Interviewer: What is the target, and where is its site?

Designer: It is a C-type lectin domain-containing protein from Otophysi, possibly just one domain of it. An antibody Fv is modelled against a patch of loops, strands and helices. All structures and binding changes here come from computational prediction of each variant's interface, not from measurement.

Interviewer: The target sequence is: MNDQGEWNDEPCSRSHTFVCHEDELILIQKNLNWTEAVRYCRENHVDLVSVDSQEIQLMVTEVLHQASTTEVWLGLHYYCLMNLWIWVRGEVVCYQNWAPGVQIQLNDCSREHRAGALRSGGDHRWISLPRSQNLNFICTRHGST

The starting Fv is: VH: QVQLQESGPGLVKPSETLSLTCTVSGFSLKYFGSHWVRQAPGKGLEWLGVILGSGGTYYNTPFTSRLTISVDTSKNQFSLKLSSVTAADTAVYYCAREDEEVFDHWGQGTLVTVSS VL: EIVLTQSPDFQSVTPKEKVTITCRASQSILDDLHWYQQKPDQSPKLLIKHASTLASGIPSRFSGSGSGTDFTLTINSLEAEDAATYYCQQFGTRPPTFGQGTKLEIK

Here is the predicted structure of the unmutated complex.
Amino acid sequence: MNDQGEWNDEPCSRSHTFVCHEDELILIQKNLNWTEAVRYCRENHVDLVSVDSQEIQLMVTEVLHQASTTEVWLGLHYYCLMNLWIWVRGEVVCYQNWAPGVQIQLNDCSREHRAGALRSGGDHRWISLPRSQNLNFICTRHGST
Amino acid sequence: QVQLQESGPGLVKPSETLSLTCTVSGFSLKYFGSHWVRQAPGKGLEWLGVILGSGGTYYNTPFTSRLTISVDTSKNQFSLKLSSVTAADTAVYYCAREDEEVFDHWGQGTLVTVSS
Amino acid sequence: EIVLTQSPDFQSVTPKEKVTITCRASQSILDDLHWYQQKPDQSPKLLIKHASTLASGIPSRFSGSGSGTDFTLTINSLEAEDAATYYCQQFGTRPPTFGQGTKLEIK
């Protein structure tokens, strides 16, 4: 769709990458809904995790053994005004790790507001769930300083 | 204490560009949608467009050819430019913060009059 | 685009009475309808979010109800300071749209 407010692929095609060396991830064993999880991470750490590269995907996989829920929240949500999945910092989702078959349900705000979660077992792929579900979640902490 | 404040010229000549800035405090533009809404004298509210902290925009259809919204998160500012204005663009212009698809905080509004 | 139609456009009301304002959407928007109050020469203020959730700091005499296409804002014992124009607004289907407004004046 190219007539108005179009996202382009320039953020995904940029040659430079800001790497926040030694970003730490922490799994929080509290069962919160997505909005509460974002608030908790912002108040106590940095943010709900954004998995914008394979490197970060591997890092989140390393903390999953601590989860007590079958899925954990990511800083991933569907922004209905732009019909796009975005990270909590407002960046367009470029790196993707969706579970097979999930993509069919990704673009429907007429039913419910959805957020992205990570399977804590199995293939560690992303699925979308209603924001109201209570799950463990992963925060980013103390990234650059 | 979340605050938004519009600024810019209150008078603009027809065919010129209307330019406004919204300066925010008490929150980061990175985490919220930044919107412009206007209200013609004696009329209802009209949504103009949004910008995200990443620079992504979406404009209401009547304005797609004339409207530009930009953001500078390091200055806590986002702006509006509306080109080729006419008397129909005379309105109070509001900036507003969006949190989860709700406009939870608004600027005080600034009247822009388009007149020769 | 979703058209929101409010009723009535205008109402002259007596303090302490119950006031009901309606908003009808041209297609279902679930509970993604919000209410704003705008007093003369002021910016809009959020009253109700998601059809029925009272915004922080809003008096309990305000309430909202409805889902789908038919929504209601209720003021349960009107006060003089409630004289304002009220707007419903939807956000879930782009573009965001507002109702035409309902002006309440004190009799």

Numbering runs sequentially along each chain. What do heavy Glu101Asp and light Leu30Phe do?

Designer: Predicted binding is about the same, so neither is kept. Either acid at heavy 101 only grazes target His113. Light Phe30 gives up leucine's contact with target Arg111 and just brushes Ser110, while light Asp32 loses its hydrogen bond to target His113.

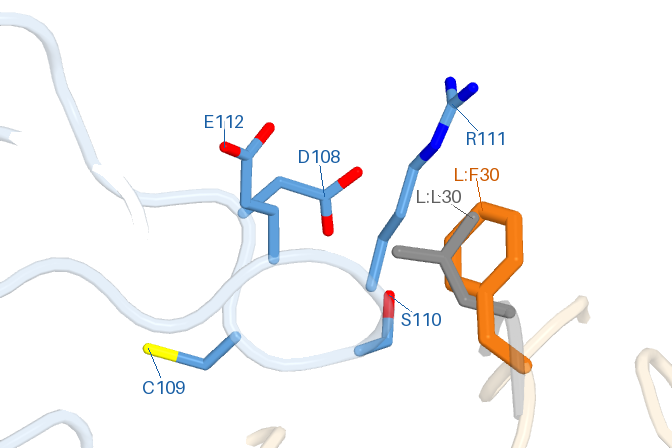
Light Leu30Phe near target Ser110 and Arg111, with the old side chain gray, the new one orange and target residues blue. These views use one predicted model apiece and draw its polar contacts as dashes; a bond that most other predictions lack is treated as absent in the text.

Interviewer: What about heavy His35Tyr, Val50Ile and Tyr58His?

Designer: This mutant is a poorer predicted binder. Originally all three residues lie by target Leu81, with heavy Tyr58 also against target Met82. That hydrophobic fit may be disturbed, but the new pose is too uncertain to tell.

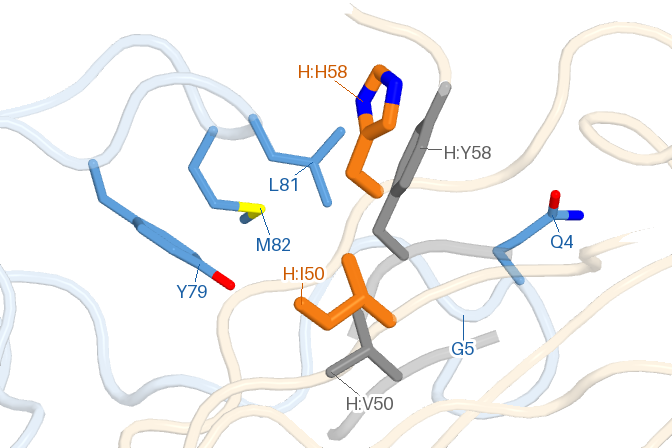
Heavy Tyr58His and Val50Ile near target Tyr79, Leu81 and Met82.

Interviewer: And heavy Leu52Thr with light Leu30Gln and Arg94Leu?

Designer: They are predicted to destabilize the complex greatly. No reliable pose emerges. Threonine may cover target Tyr79 and Met82 less well than heavy Leu52, and leucine cannot supply light Arg94's side-chain hydrogen bonding near the target Leu81 backbone.

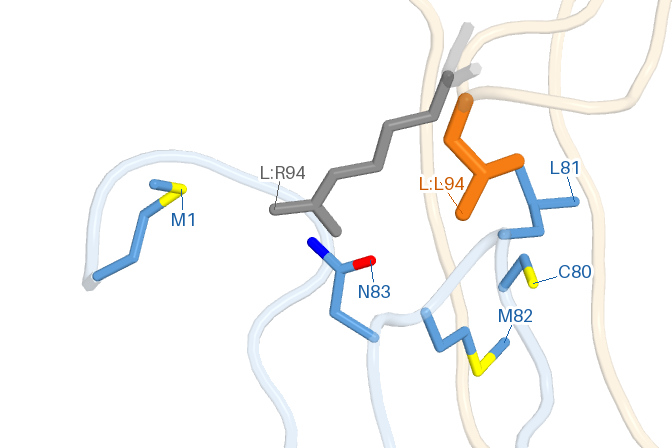
Light Arg94Leu, laid onto the earlier design's pose, near target Leu81, Met82 and Asn83.

Interviewer: How does heavy Tyr58Phe fare with light Gly92Asp and Pro96Leu?

Designer: The calculation strongly disfavors it. Heavy Tyr58 and light Pro96 originally rest against target Leu81, and light Gly92 skims target Cys80. Added bulk and charge might crowd this loop, though the new contacts are unresolved.

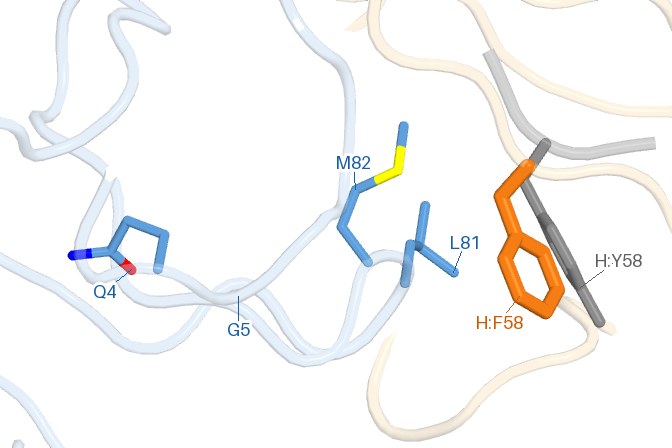
Heavy Tyr58Phe near target Leu81 and Met82.

Interviewer: What comes of heavy His35Glu and light Arg94Phe?

Designer: They are predicted to diminish binding sharply, so the starting design stands. The geometry is uncertain, but an acid near target Leu81 could be costly, and phenylalanine's ring cannot replace arginine's hydrogen bond to that residue's backbone.

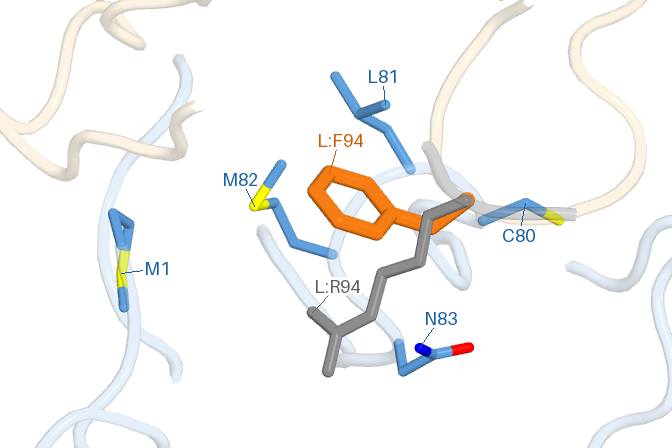
Light Arg94Phe near target Leu81, Met82 and Asn83.

Interviewer: What about heavy Leu52Phe and Gly56Leu with light Phe91Ala?

Designer: They are predicted to stabilize the complex, giving the best design so far. Heavy Phe52 keeps target Tyr79 and trades Met82 for Ile86 and Gly90. Heavy Leu56 lies against target Met82 and Val92, where glycine offered little. Light Ala91 still meets target Leu81, although light Arg94 loses its hydrogen bond there. Broader hydrophobic coverage plausibly helps, but no mutation can take sole credit.

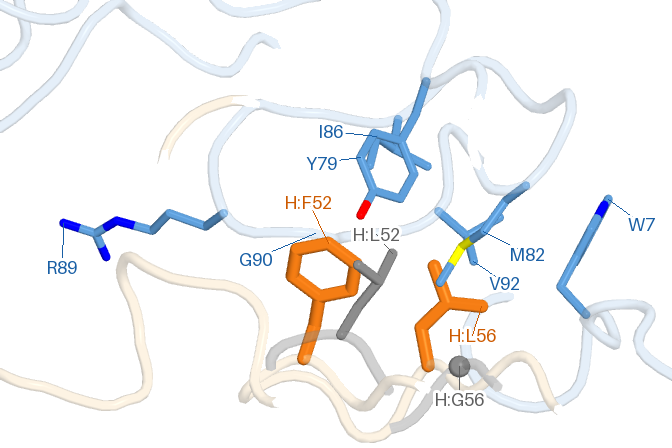
Heavy Leu52Phe and Gly56Leu near target Tyr79, Met82, Ile86 and Val92.

Interviewer: On that background, what do heavy Tyr31Gln and Glu98Asn with light Arg94Leu do?

Designer: They make a much poorer predicted binder. Beforehand, heavy Tyr31 hydrogen-bonds to target Arg42 and Arg89, heavy Glu98 bonds to target Tyr79, and light Arg94 lines target Leu81 through Asn83. All may suffer, but the mutant cannot be placed reliably.

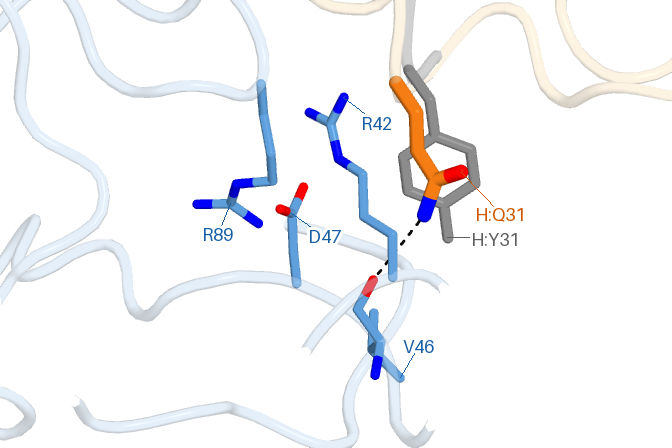
Heavy Tyr31Gln near target Arg42 and Arg89.

Interviewer: And light Ala91Ser with Arg94Leu?

Designer: The pair is heavily disfavored by the calculation. Both original residues touch target Leu81, and their replacements have no dependable placement. Light Arg94Leu recurs in large losses, making it suspect, though it is not isolated.

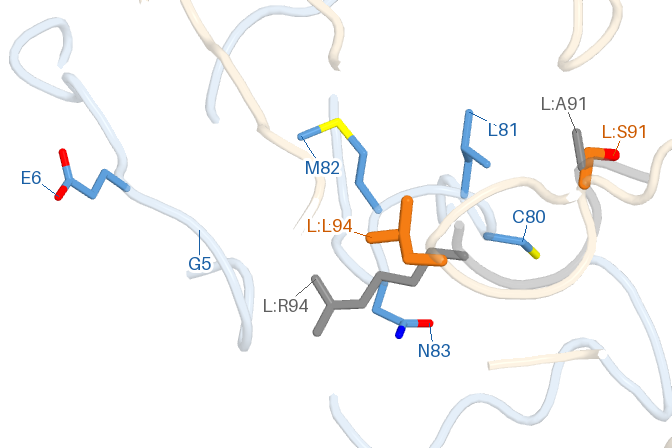
Light Arg94Leu and Ala91Ser near target Cys80 through Asn83.

Interviewer: How about heavy Tyr31Asn and Ser54Thr with light Gly92Gln?

Designer: They are predicted to diminish binding. Heavy Asn31 holds target Arg42 but loses Arg89, while heavy Thr54 preserves serine's contacts. New hydrogen bonds form, including light Gln92 to the target Cys109 backbone, so losing tyrosine's reach may outweigh them.

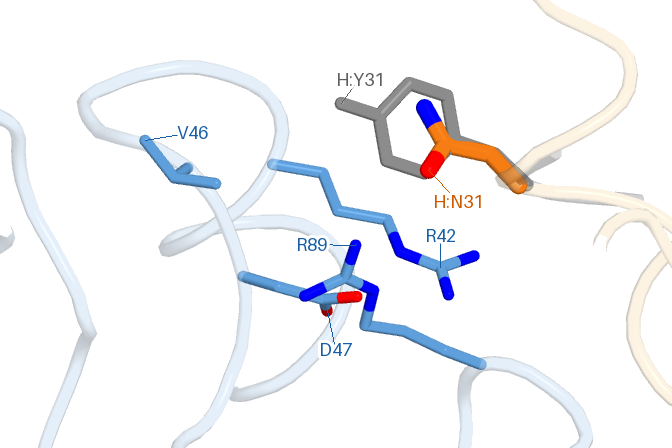
Heavy Tyr31Asn near target Arg42 and Arg89.

Interviewer: What happens with heavy Lys30Asp and Ser54Leu?

Designer: This is a far poorer predicted binder. Heavy Asp30 gains a salt bridge to target Arg89, but heavy Leu54 lacks the hydroxyl that bonded to the target Gly90 backbone. The pose shifts, costing heavy Tyr31 its bond to target Arg89 and heavy Phe52 its contact with target Ile86. The new charge pair apparently cannot compensate.

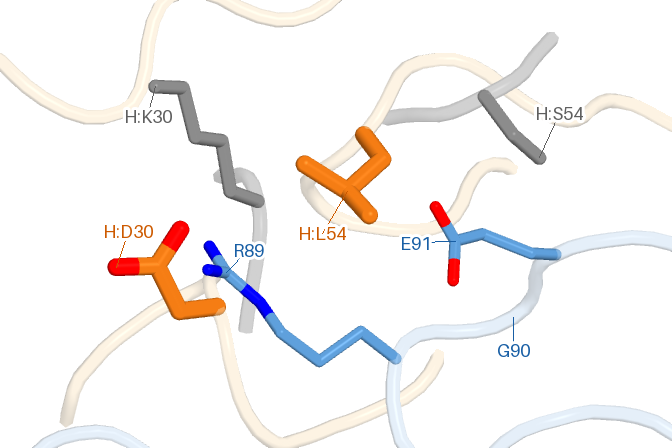
Heavy Ser54Leu and Lys30Asp near target Arg89, Gly90 and Glu91.

Interviewer: And light Ala91Gly with Thr93Ser?

Designer: They are predicted to boost binding, and both join the best design so far. Light Gly91 swaps packing against target Leu81 for a backbone-to-backbone hydrogen bond. Light Ser93 bonds to target Asn83, whereas threonine only skimmed target Cys80. The light Arg94 backbone also gains bonds to target Leu81 and Asn83. Smaller side chains probably let the two backbones approach.

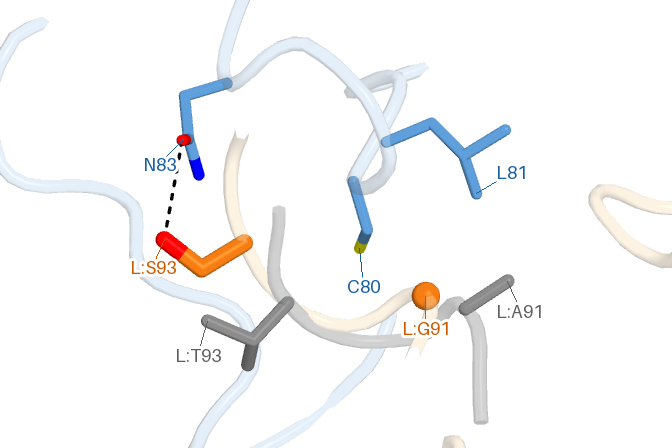
Light Ala91Gly and Thr93Ser near target Cys80, Leu81 and Asn83.

Interviewer: From there, what do heavy Glu101Gly and light Arg94Ser do?

Designer: Predicted binding hardly moves, and neither is kept. Heavy Gly101 forfeits glutamate's salt bridge to target Arg131, but the pose shifts and heavy Glu100 takes it over, leaving target Arg39. Light Ser94 bonds to the target backbone at Cys80 and Leu81. These exchanges may cancel out.

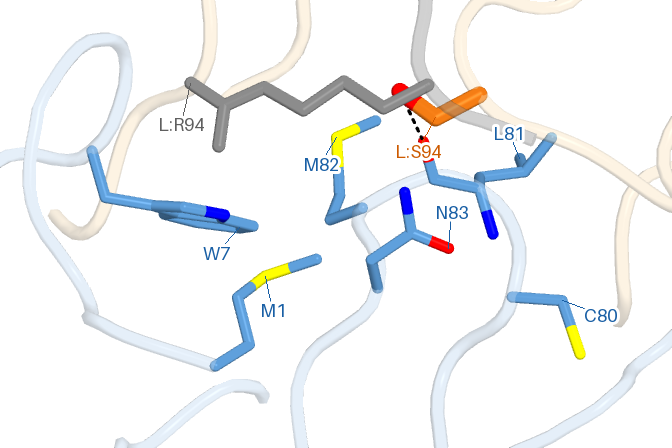
Light Arg94Ser near target Cys80 through Asn83.

Interviewer: What about heavy Ser54Lys with light Ile29Val and Leu30His?

Designer: The calculation is indifferent, so the design stays. Heavy Lys54 trades the bond to target Gly90 for a salt bridge with Glu91. Light His30 gains a bond to the target Arg111 backbone but leaves His113, and light 29 remains peripheral.

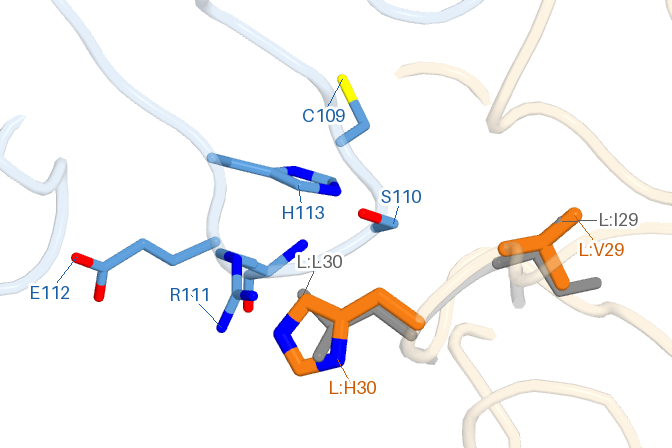
Light Leu30His and Ile29Val near target Cys109 through His113.

Interviewer: And light Gly92Ala with Arg94Ser?

Designer: Predicted stability is essentially unchanged, and neither carries forward. Light Ala92, like glycine, makes scant contact. Light Ser94 loses target Met82 and Asn83 but still bonds to the Leu81 backbone, which may explain why serine is tolerated here.

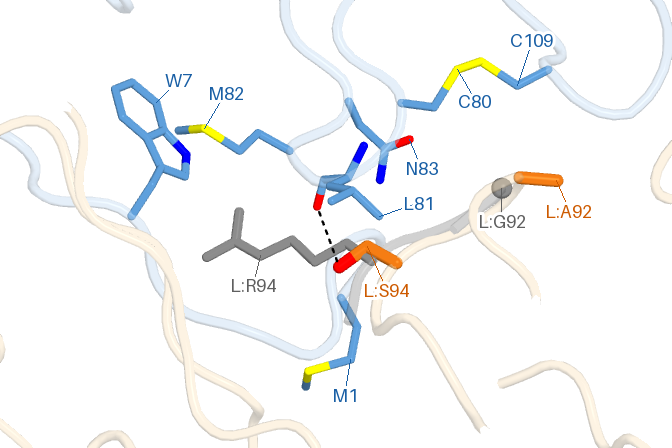
Light Arg94Ser and Gly92Ala near target Leu81, Asn83 and Cys109.

Interviewer: How do heavy His35Tyr and Tyr58Arg fare with light Asp32Glu?

Designer: They are predicted to destabilize the complex severely. Heavy Tyr35 gains a bond to target Tyr79, and heavy Arg58 bonds to the target Met82 backbone but leaves Leu84. Light Glu32 loses aspartate's bond to target His113, and light Ser93 and Arg94 lose theirs to target Asn83. Longer side chains may upset the close fit.

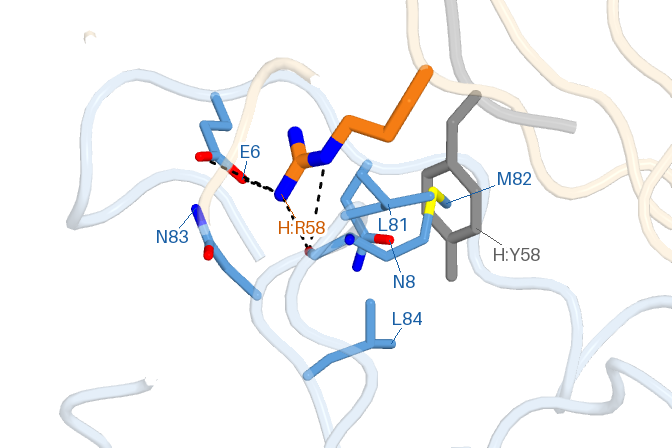
Heavy Tyr58Arg near target Met82, Asn83 and Leu84.

Interviewer: What about heavy Phe52Val with light Arg94Ser?

Designer: The mutant is disfavored by the calculation. Heavy Val52 touches target Met82 and Gly90 but loses Tyr79 and Ile86, while light Ser94 again bonds to target Leu81. Since that serine appears in neutral mutants, the missing aromatic ring is the likelier cause.

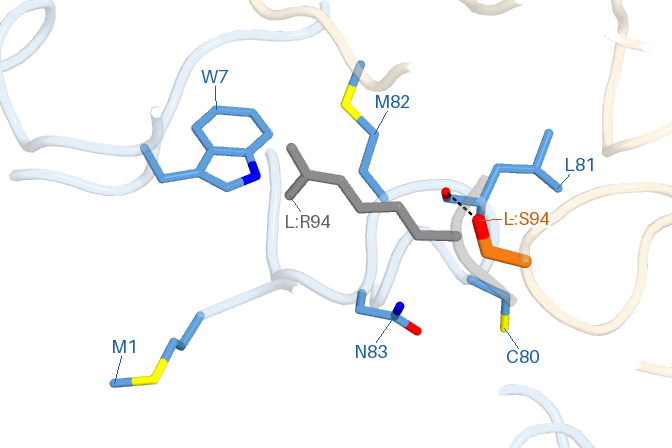
Light Arg94Ser near target Leu81, Met82 and Asn83.

Interviewer: Which design is best overall?

Designer: The one carrying heavy Leu52Phe and Gly56Leu with light Phe91Gly and Thr93Ser. It is a far better predicted binder than the start, with a confidently modelled interface.

Its sequence is: VH: QVQLQESGPGLVKPSETLSLTCTVSGFSLKYFGSHWVRQAPGKGLEWLGVIFGSGLTYYNTPFTSRLTISVDTSKNQFSLKLSSVTAADTAVYYCAREDEEVFDHWGQGTLVTVSS VL: EIVLTQSPDFQSVTPKEKVTITCRASQSILDDLHWYQQKPDQSPKLLIKHASTLASGIPSRFSGSGSGTDFTLTINSLEAEDAATYYCQQGGSRPPTFGQGTKLEIK

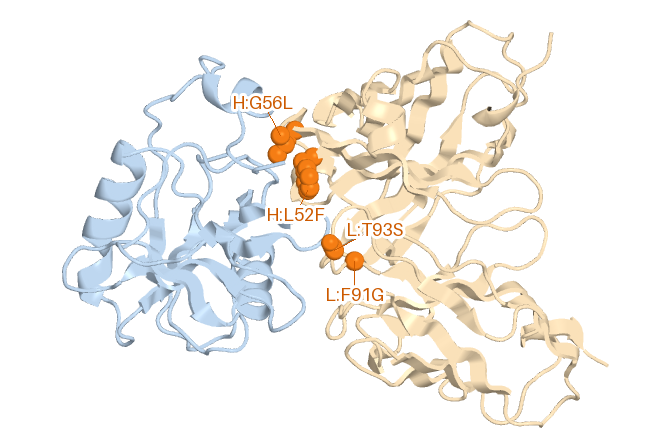
The final complex, with the target pale blue, the binder pale orange and side chains that differ from the start as orange spheres.

Interviewer: What does this target want from a binder?

Designer: The predictions favor a close fit around target Tyr79 through Leu84. That means small residues at light 91 and 93, allowing hydrogen bonds to target Leu81 and Asn83, and arginine or perhaps serine at light 94. On the heavy chain, they favor aromatic Phe52 against target Tyr79 and Ile86, hydrophobic Leu56 by target Val92, and Tyr58 over target Met82 and Leu84. Heavy Tyr31, Ser54 and Glu98 add hydrogen bonds to target Arg42, Gly90 and Tyr79, respectively.

They disfavor mutants with hydrophobic residues at light 94, smaller ones at heavy 52, or replacements of heavy Tyr31, His35 or Tyr58, and an added salt bridge is no guarantee of improvement. Because every mutant combines mutations, these individual preferences remain inferences.